# Tuning a nanobody against acyl carrier protein

The target is a bacterial acyl carrier protein.

Target sequence: MFERLLKIIKETMPDADVSDADENSRLIEDLGFDSIGLMMLAMALEDEFGVRFTNSINFVTVKDVINYLEKHATK

Starting nanobody sequence: QVQLQESGGGLVQPGGSLRLSCAASGLAVSGNTVSWYRQAPGKERELVATTDGSDGSTQYADSVKGRFTISRDNAKNTVSLQMNSLKPEDTAVYYCNLLHIYRGAWSLYWGQGTQVTVSS

Modelled complex:
């Protein structure tokens, strides 16, 4: 799961330095995502894993995203 | 509870115009990033236009540049998509989406969609 997510993060934000990224990395503060980048990441994740993000989810870290994907992914 | 409601879709001839509206409740559009997406039957969802919450800058898909304009009205708490010079290829269900970022956390909200059909 983490490796699939990391690949999509690199594709969404090619300039990001993810060499030290782990599950505790914060998408905004540590990986540098802005609002457009987060939107693009969310769409890519929805398409890759066959999920829809819902209104009730707050994501801060990579682990938050992994936890959601593990629960809801269809692919 | 945050809710988004799209309106303004319909049937229009090629070359025509439509104006979509996304009305938000429970959360202001001001300061948040709002986007329009579309999905045609059997196709993947496509980002159409985005207005950034921090500086109000806009981005458009290449397929709609020069034809579509995204705008926000903070007083009405709405975001609109003006669609001009419509083509059959623009036929899709159009969704608005709101990205809220607060203290390093982010949340996404989706509308239900409005159908746009461009056919002679």
């Amino acid at each position: 799961m983490f490796e699939r997510l990391l690949k999509i993060i690199k594709e969404t934000m090619p300039d990001a330095d993810v060499s030290d990224a782990d599950e505790n990395s914060r998408l905004i503060e540590d990986l540098g995502f802005d609002s457009i980048g987060l939107m693009m990441l969310a769409m890519a994740l929805e398409d890759e894993f066959g999920v829809r993000f819902t209104n009730s989810i707050n994501f801060v870290t990579v682990k938050d995203v992994i936890n959601y994907l593990e629960k809801h992914a269809t692919k | 509870q945050v809710q988004l409601q799209e309106s303004g879709g319909g049937l229009v001839q090629p070359g025509g115009s439509l104006r979509l509206s996304c009305a938000a409740s429970g959360l202001a559009v001001s300061g948040n990033t709002v986007s329009w997406y579309r999905q045609a039957p059997g196709k993947e969802r496509e980002l159409v236009a985005t207005t950034d919450g921090s500086d109000g800058s806009t981005q458009y898909a290449d397929s709609v540049k020069g034809r579509f304009t995204i705008s926000r009205d903070n007083a009405k708490n709405t975001v609109s998509l003006q669609m001009n010079s419509l083509k059959p290829e623009d036929t899709a269900v159009y969704y608005c989406n709101l990205l809220h970022i607060y203290r390093g956390a982010w949340s996404l909200y989706w509308g239900q969609g409005t159908q746009v059909t461009v056919s002679s």

All structures and effects here come from comparing computer predictions, and none is measured.

## CDR3 and the target surface around Phe53 and Ser56

Binder Tyr109, numbered sequentially along the chain like every residue here, lies in the CDR3 loop and has no consistent contact with the target. Will p.Tyr109Leu let the binder engage the target more strongly?

No, it is predicted to engage about as strongly. Leucine finds no lasting partner either, which probably explains the tie. The starting design remains the reference, the best design so far, on which each variant is built and against which it is judged.

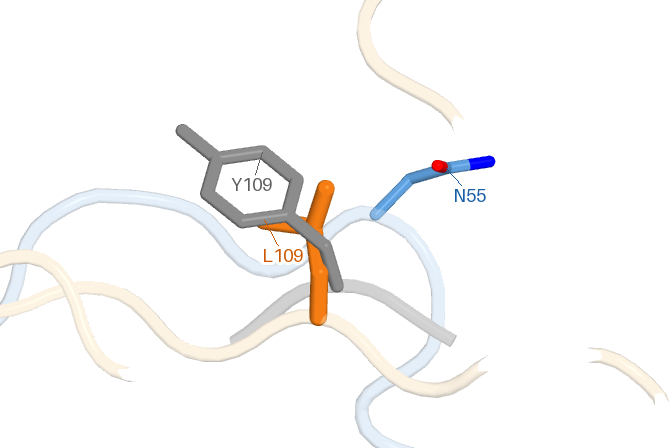
The p.Tyr109Leu mutation is shown with the old side chain in gray, the new one in orange and target Asn55 in blue. Here and below, any dashes link polar atoms that lie close in one sampled model; the description keeps to bonds found in a majority of the models.

The same unengaged tyrosine now becomes arginine. Does the p.Tyr109Arg variant hold on to the target more tightly?

Seemingly yes, according to the prediction. Arg109 rests against target Ser56, although binder Arg45 loses contact with target Met43. The long, flexible side chain may help by reaching this target loop. This variant becomes the reference.

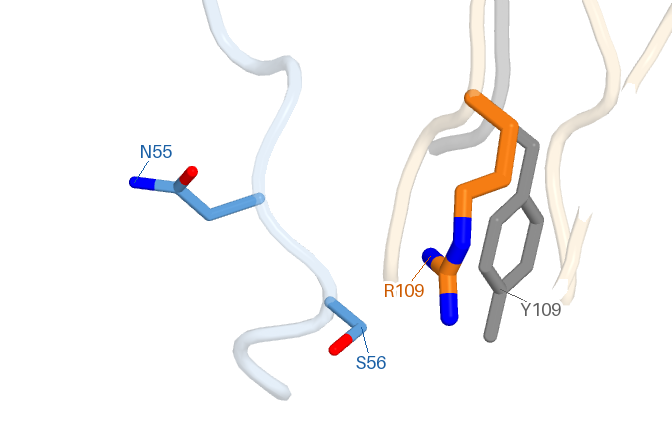
The p.Tyr109Arg mutation appears beside target Asn55 and Ser56.

Next door, binder Leu108 lies against target Met39 and Phe53. In terms of predicted binding, is p.Leu108Met an improvement or a regression?

Neither; it performs on par. Met108 keeps target Met39 and exchanges Phe53 for Ala42, while a few contacts elsewhere disappear. One hydrophobic arrangement seems about as useful as the other, and Leu108 stays.

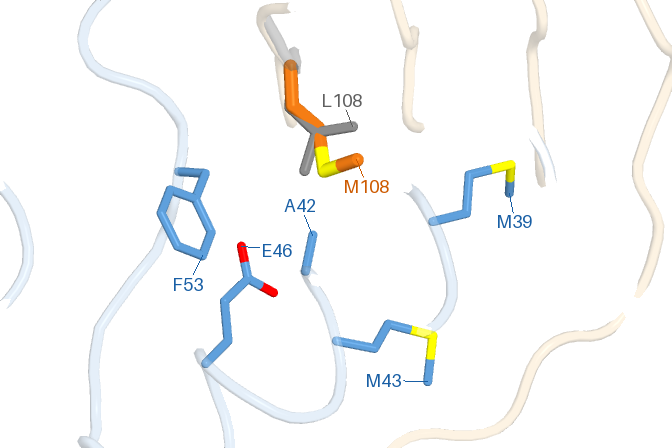
The p.Leu108Met mutation is drawn with target Met39, Ala42, Met43, Glu46 and Phe53.

Binder Ser35 in CDR1 grazes target Met39. In CDR3, Ile101 sits against target Ile28, Ser35 and Leu38, while Ala105 brushes target Asn58, Phe59 and Val60. Does a variant combining p.Ser35Val, p.Ile101Ser and p.Ala105Trp outperform the reference at binding?

No, it is predicted to underperform. Val35 meets target Met39 and Trp105 lies along target Ser56 to Asn58, but Ser101 hardly reaches the target. The binder shifts, and its Trp106 loses a backbone hydrogen bond to target Phe59. Lost hydrophobic contact or added bulk could be responsible, and none of these mutations is kept.

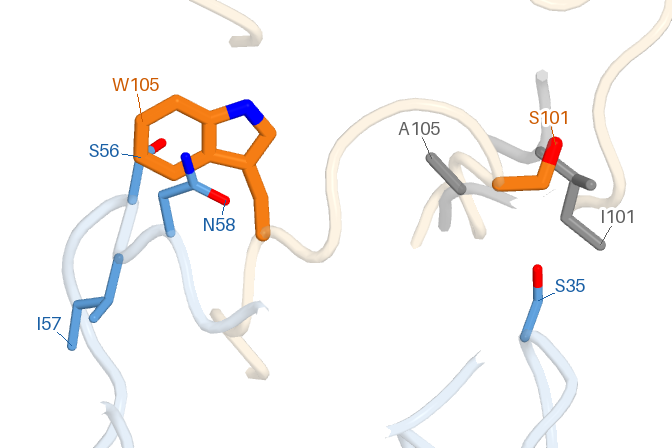
With the old binder laid onto the new pose, p.Ala105Trp and p.Ile101Ser appear near target Ser35, Ser56, Ile57 and Asn58.

Binder Leu108 still touches target Met39 and Phe53. Would you classify p.Leu108Phe as affinity-enhancing, affinity-reducing or neutral?

It is predicted to be affinity-reducing. The ring keeps both partners and adds target Ala42, but binder Arg109 leaves target Ser56. Fitting a rigid ring here may disturb its neighbour, and the reference is unchanged.

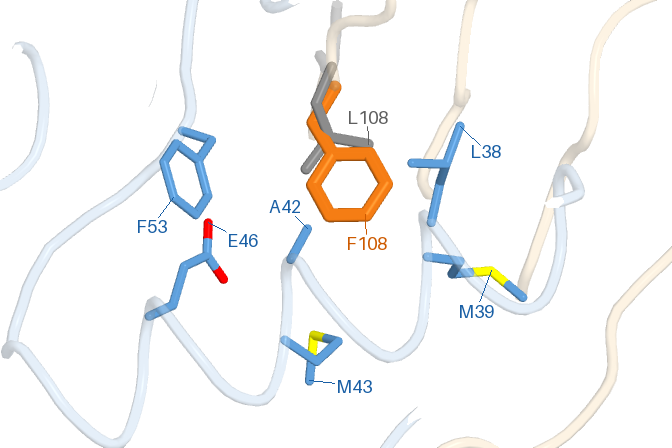
The p.Leu108Phe mutation is shown among target residues including Met39, Ala42 and Phe53.

## The target helix at Ser35

Binder Leu99 in CDR3 rests on target Ser35 and Leu38. How would you describe the impact of p.Leu99Lys on binding?

Strongly negative, the prediction suggests. The binder cannot be placed reliably, so its new contacts are unknown. A likely cause is the cost of burying a charge beside a hydrophobic helix surface. Leu99 stays.

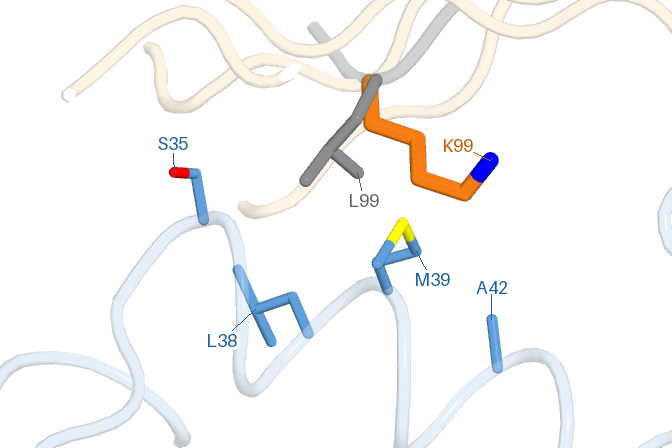
The p.Leu99Lys mutation is drawn with target Ser35, Leu38, Met39 and Ala42.

Binder Thr33 in CDR1 leans on target Ser35 and hydrogen-bonds to it. Will p.Thr33Ser let the binder engage the target more strongly?

No, less strongly in the model. Ser33 only skims target Ser35, and other binder contacts with target Met39 are lost. Threonine's methyl group may help aim its hydroxyl, so serine is an imperfect substitute. The reference keeps Thr33.

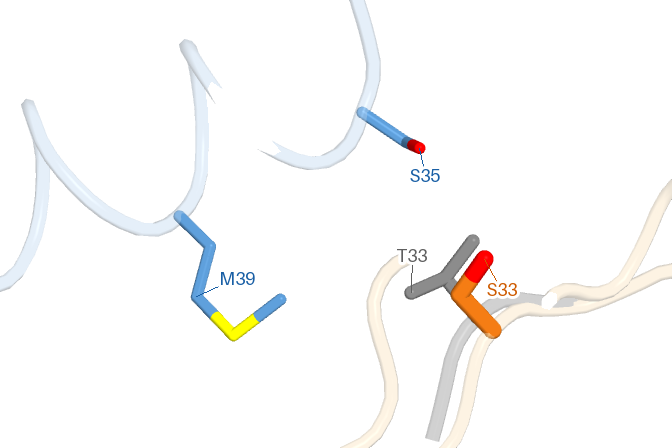
The p.Thr33Ser mutation appears beside target Ser35 and Met39.

## The binder loops across the target's hydrophobic face

In CDR3, His100 has no stable partner, Leu108 touches target Met39 and Phe53, and Arg109 touches target Ser56. Does a variant with p.His100Arg, p.Leu108Met and p.Arg109Phe hold on to the target more tightly?

Seemingly yes; its predicted grip tightens. Met108 nestles among target Met39, Ala42 and Phe53 and forms a backbone-to-backbone hydrogen bond with target Asn55. Phe109 covers target Asn55 and Ser56, Arg100 just reaches target Asn58, and binder Trp110 gains a backbone hydrogen bond to target Thr54. Binder Thr33, however, loses its bond to target Ser35.

Closer pairing of CDR3 with the target loop plausibly explains the gain. Since p.Leu108Met alone is neutral, the benefit seems to require at least one of its companions. All three pass into the new reference.

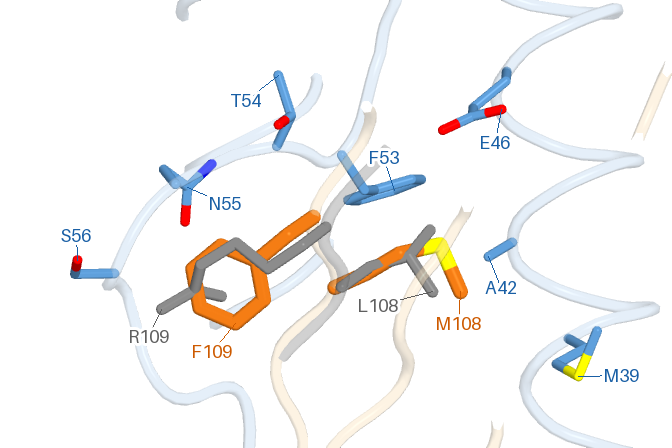
The p.Leu108Met and p.Arg109Phe mutations are shown with target residues including Met39, Phe53, Asn55 and Ser56.

Binder Asp52 in CDR2 hydrogen-bonds to target Ser35. In terms of predicted binding, is p.Asp52Leu an improvement or a regression?

An improvement. Leu52 gives up that bond and settles against target Ile36, while binder Leu47 and Thr50 reach target Met39. Binder Met108 trades target Met39 for Met43, and the bond from binder Trp110 to target Thr54 lapses. This stretch of helix apparently suits a nonpolar partner better than a charged one, and Leu52 joins the reference.

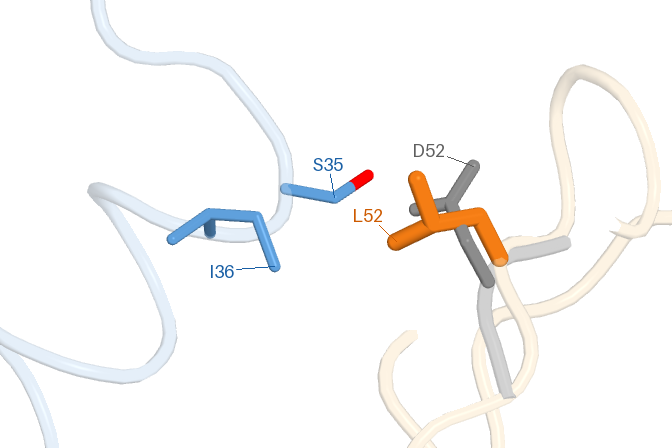
The p.Asp52Leu mutation appears beside target Ser35 and Ile36.

Binder Ser35 grazes target Met39, and binder Leu52 touches target Ile36. Trp106 in CDR3 sits among target Leu27, Ile28, Leu38, Phe53 and Phe59, with a backbone bond to the last. Does a variant with p.Ser35Trp, p.Leu52Gln and p.Trp106Phe outperform the reference at binding?

No, it underperforms in the prediction. Trp35 reaches target Met39 and Met43, and Gln52 still meets target Ile36. Phe106 retains the backbone bond but loses target Ile28 and Phe53. The smaller ring may fill this site less well, though the other mutations could also contribute. All three are dropped.

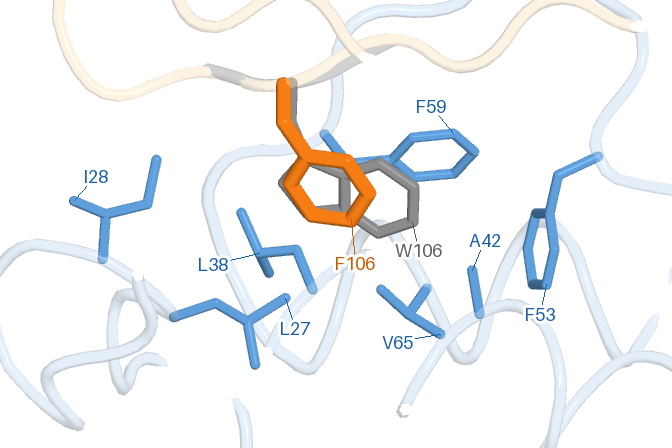
The p.Trp106Phe mutation is drawn among target residues including Leu27, Ile28, Leu38, Phe53 and Phe59.

## CDR3 beside target Asn58

Binder Arg100 lightly touches target Asn58, and binder Ala105 rests against it. Between them, Gly104 skims target Ile28, Glu29, Phe59 and Val60. Would you classify p.Arg100Ile, p.Gly104Thr and p.Ala105Leu together as affinity-enhancing, affinity-reducing or neutral?

They are predicted to be sharply affinity-reducing, and no trustworthy binding arrangement emerges. Glycine allows backbone shapes that threonine resists, so the loop may be distorted, but the three effects cannot be separated. The reference stands.

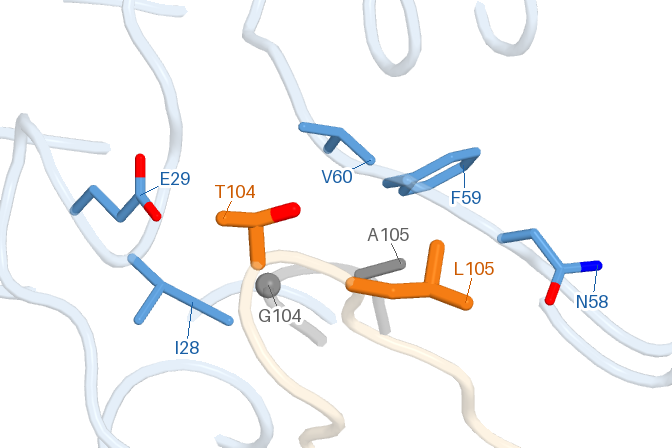
The p.Ala105Leu and p.Gly104Thr mutations are shown with target Ile28, Glu29, Asn58, Phe59 and Val60.

Now only binder Ala105, resting against target Asn58, changes. How would you describe the impact of p.Ala105Gln on binding?

Negative, most likely, and the computed loss is large. Gln105 hydrogen-bonds to target Asn58 and reaches Val60, yet binder Trp106 loses target Phe53, and binder Leu47 and Thr50 leave target Met39. A longer side chain may gain local contacts while unsettling the wider fit. Ala105 stays.

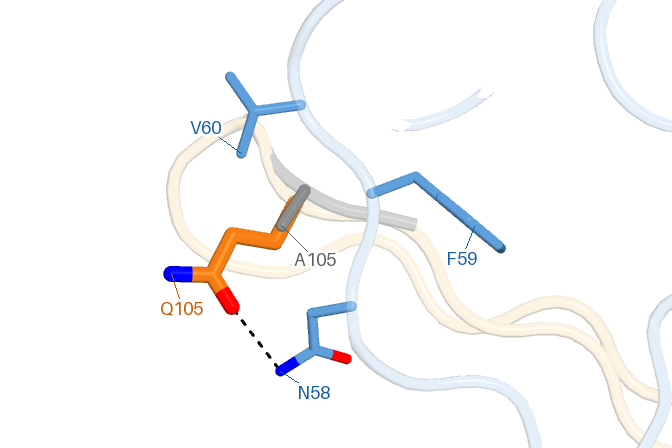
The p.Ala105Gln mutation appears with target Asn58, Phe59 and Val60.

Binder Arg100 makes only glancing contact with target Asn58. Will p.Arg100Trp let the binder engage the target more strongly?

No, far less strongly by prediction. Trp100 presses against target Asn58, but binder Ala105 loses that partner and binder Ile101 loses target Ile28. The bulky ring may rearrange the loop, and Arg100 is retained.

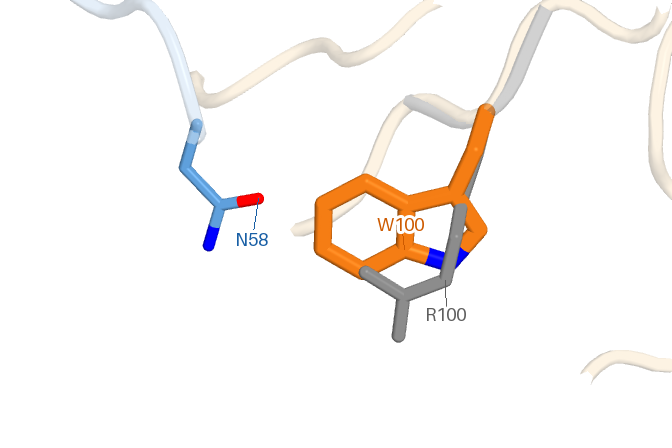
The p.Arg100Trp mutation is drawn beside target Asn58.

## Target Ser35 and the loop from Asn55 to Val60

In the current reference, binder Thr33 only brushes target Ser35 and Met39. Does the p.Thr33Asn variant hold on to the target more tightly?

Seemingly yes, as modelled. Asn33 restores a hydrogen bond to target Ser35, perhaps because its amide reaches farther than a threonine or serine hydroxyl. Binder Arg45 bonds to the backbone of target Met43 and binder Trp110 regains its bond to target Thr54, although binder Ile101 loses target Ile28. This variant becomes the reference.

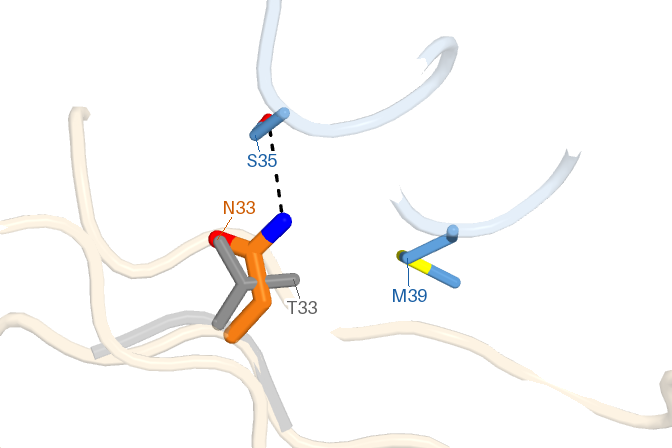
The p.Thr33Asn mutation is shown with target Ser35 and Met39.

Binder Phe109 lies across target Asn55 and Ser56. In terms of predicted binding, is p.Phe109Ser an improvement or a regression?

A regression. Ser109 hydrogen-bonds to target Asn55, but the ring's packing disappears, along with the bonds just gained by binder Arg45 and Trp110. Covering this loop seems worth more than a small polar contact, and Phe109 stays.

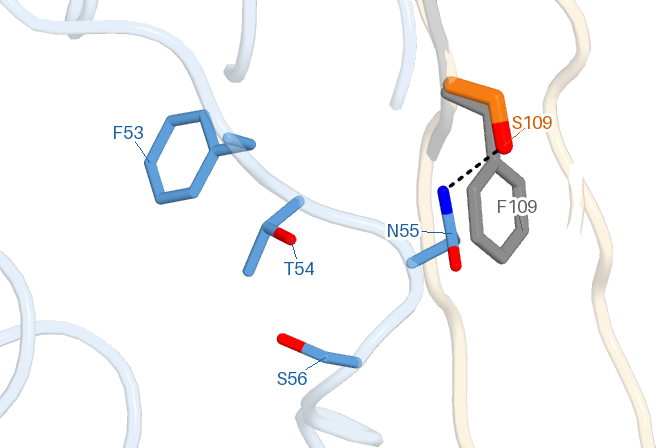
The p.Phe109Ser mutation appears alongside target Phe53, Thr54, Asn55 and Ser56.

Binder Leu52 meets target Ile36, and binder Phe109 covers target Asn55 and Ser56. Binder Met108 touches target Ala42, Met43 and Phe53 while pairing with the Asn55 backbone. Does a variant with p.Leu52Asn, p.Met108Gln and p.Phe109Tyr outperform the reference at binding?

No, it is predicted to underperform by a wide margin. Asn52 keeps target Ile36 and bonds to target Ser35, while binder Asn33 loses its bond there. Gln108 abandons its position's former contacts for target Ile57, Tyr109 keeps only target Ser56, and binder Arg45 loses its salt bridge to target Asp47. A polar amide probably suits the hydrophobic site around position 108 poorly, though this variant does not isolate it. None is kept.

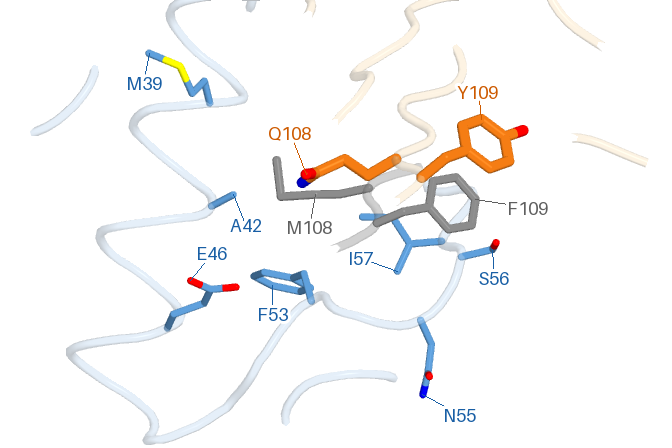
The p.Met108Gln and p.Phe109Tyr mutations are drawn with target residues including Ala42, Phe53, Asn55, Ser56 and Ile57.

Binder Ala105 still sits against target Asn58. Would you classify p.Ala105Arg as affinity-enhancing, affinity-reducing or neutral?

It is computed to be strongly affinity-reducing. Arg105 touches target Val60 instead, while binder Trp106 loses target Phe53 and binder Met108 loses target Met43. As with glutamine, extra length seems to disturb neighbouring hydrophobic contacts. Alanine is retained.

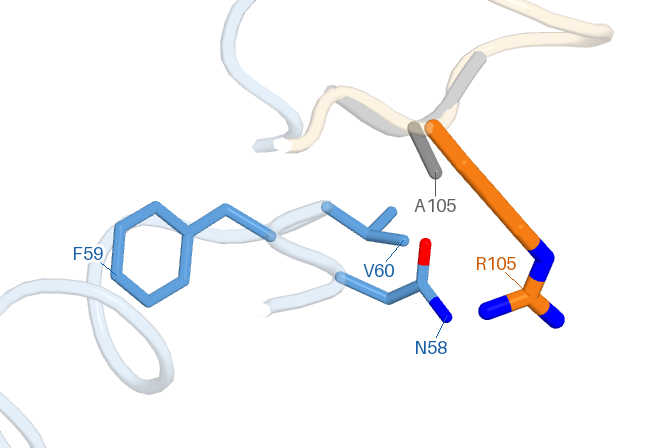
The p.Ala105Arg mutation is shown near target Asn58, Phe59 and Val60.

## The whole interface

The best design carries p.Thr33Asn, p.Asp52Leu, p.His100Arg, p.Leu108Met and p.Tyr109Phe. It is predicted to bind far better than the starting nanobody, with a confidently modelled interface.

Final sequence: QVQLQESGGGLVQPGGSLRLSCAASGLAVSGNNVSWYRQAPGKERELVATTLGSDGSTQYADSVKGRFTISRDNAKNTVSLQMNSLKPEDTAVYYCNLLRIYRGAWSMFWGQGTQVTVSS

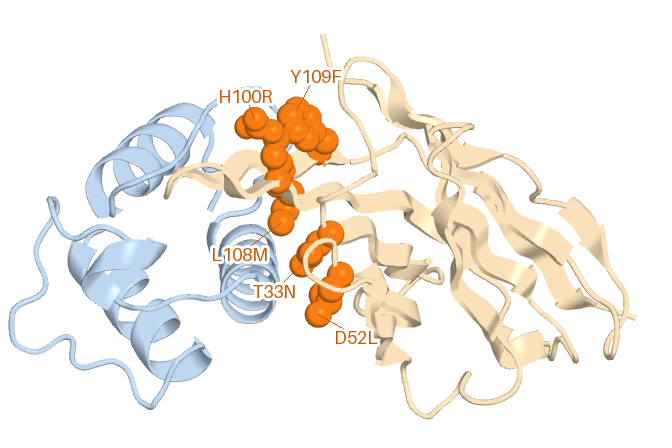
The final complex shows the target in pale blue and the binder in pale orange, with side chains that differ from the start as orange spheres.

The predictions favor a hydrophobic centre supplied by CDR3. Binder Trp106 fits among target Leu27, Leu38, Ala42, Phe53 and Phe59, with the flexible, nonpolar Met108 nearby, and both pair with the target's backbone. Binder Leu99 and Ile101 cover the helix around target Ser35, and Leu52 extends that cover to target Ile36.

Around this centre, they favor a side chain at binder position 109 that lies against target Ser56, and a polar one at position 33 that can bond to target Ser35. The framework contributes contacts that no variant tests directly: binder Tyr37 and Trp110 touch target Met43, and binder Arg45 forms salt bridges with target Glu46 and Asp47.

In the binder, the predictions disfavor lysine at 99, tryptophan at 100, phenylalanine at 108, serine at 33 or 109, and every larger replacement tried for Ala105. Combined variants also suggest, less certainly, keeping Gly104, avoiding smaller residues at 101 and 106, and leaving 108 nonpolar. Above all, they favor new contacts that preserve the fit of CDR3 as a whole.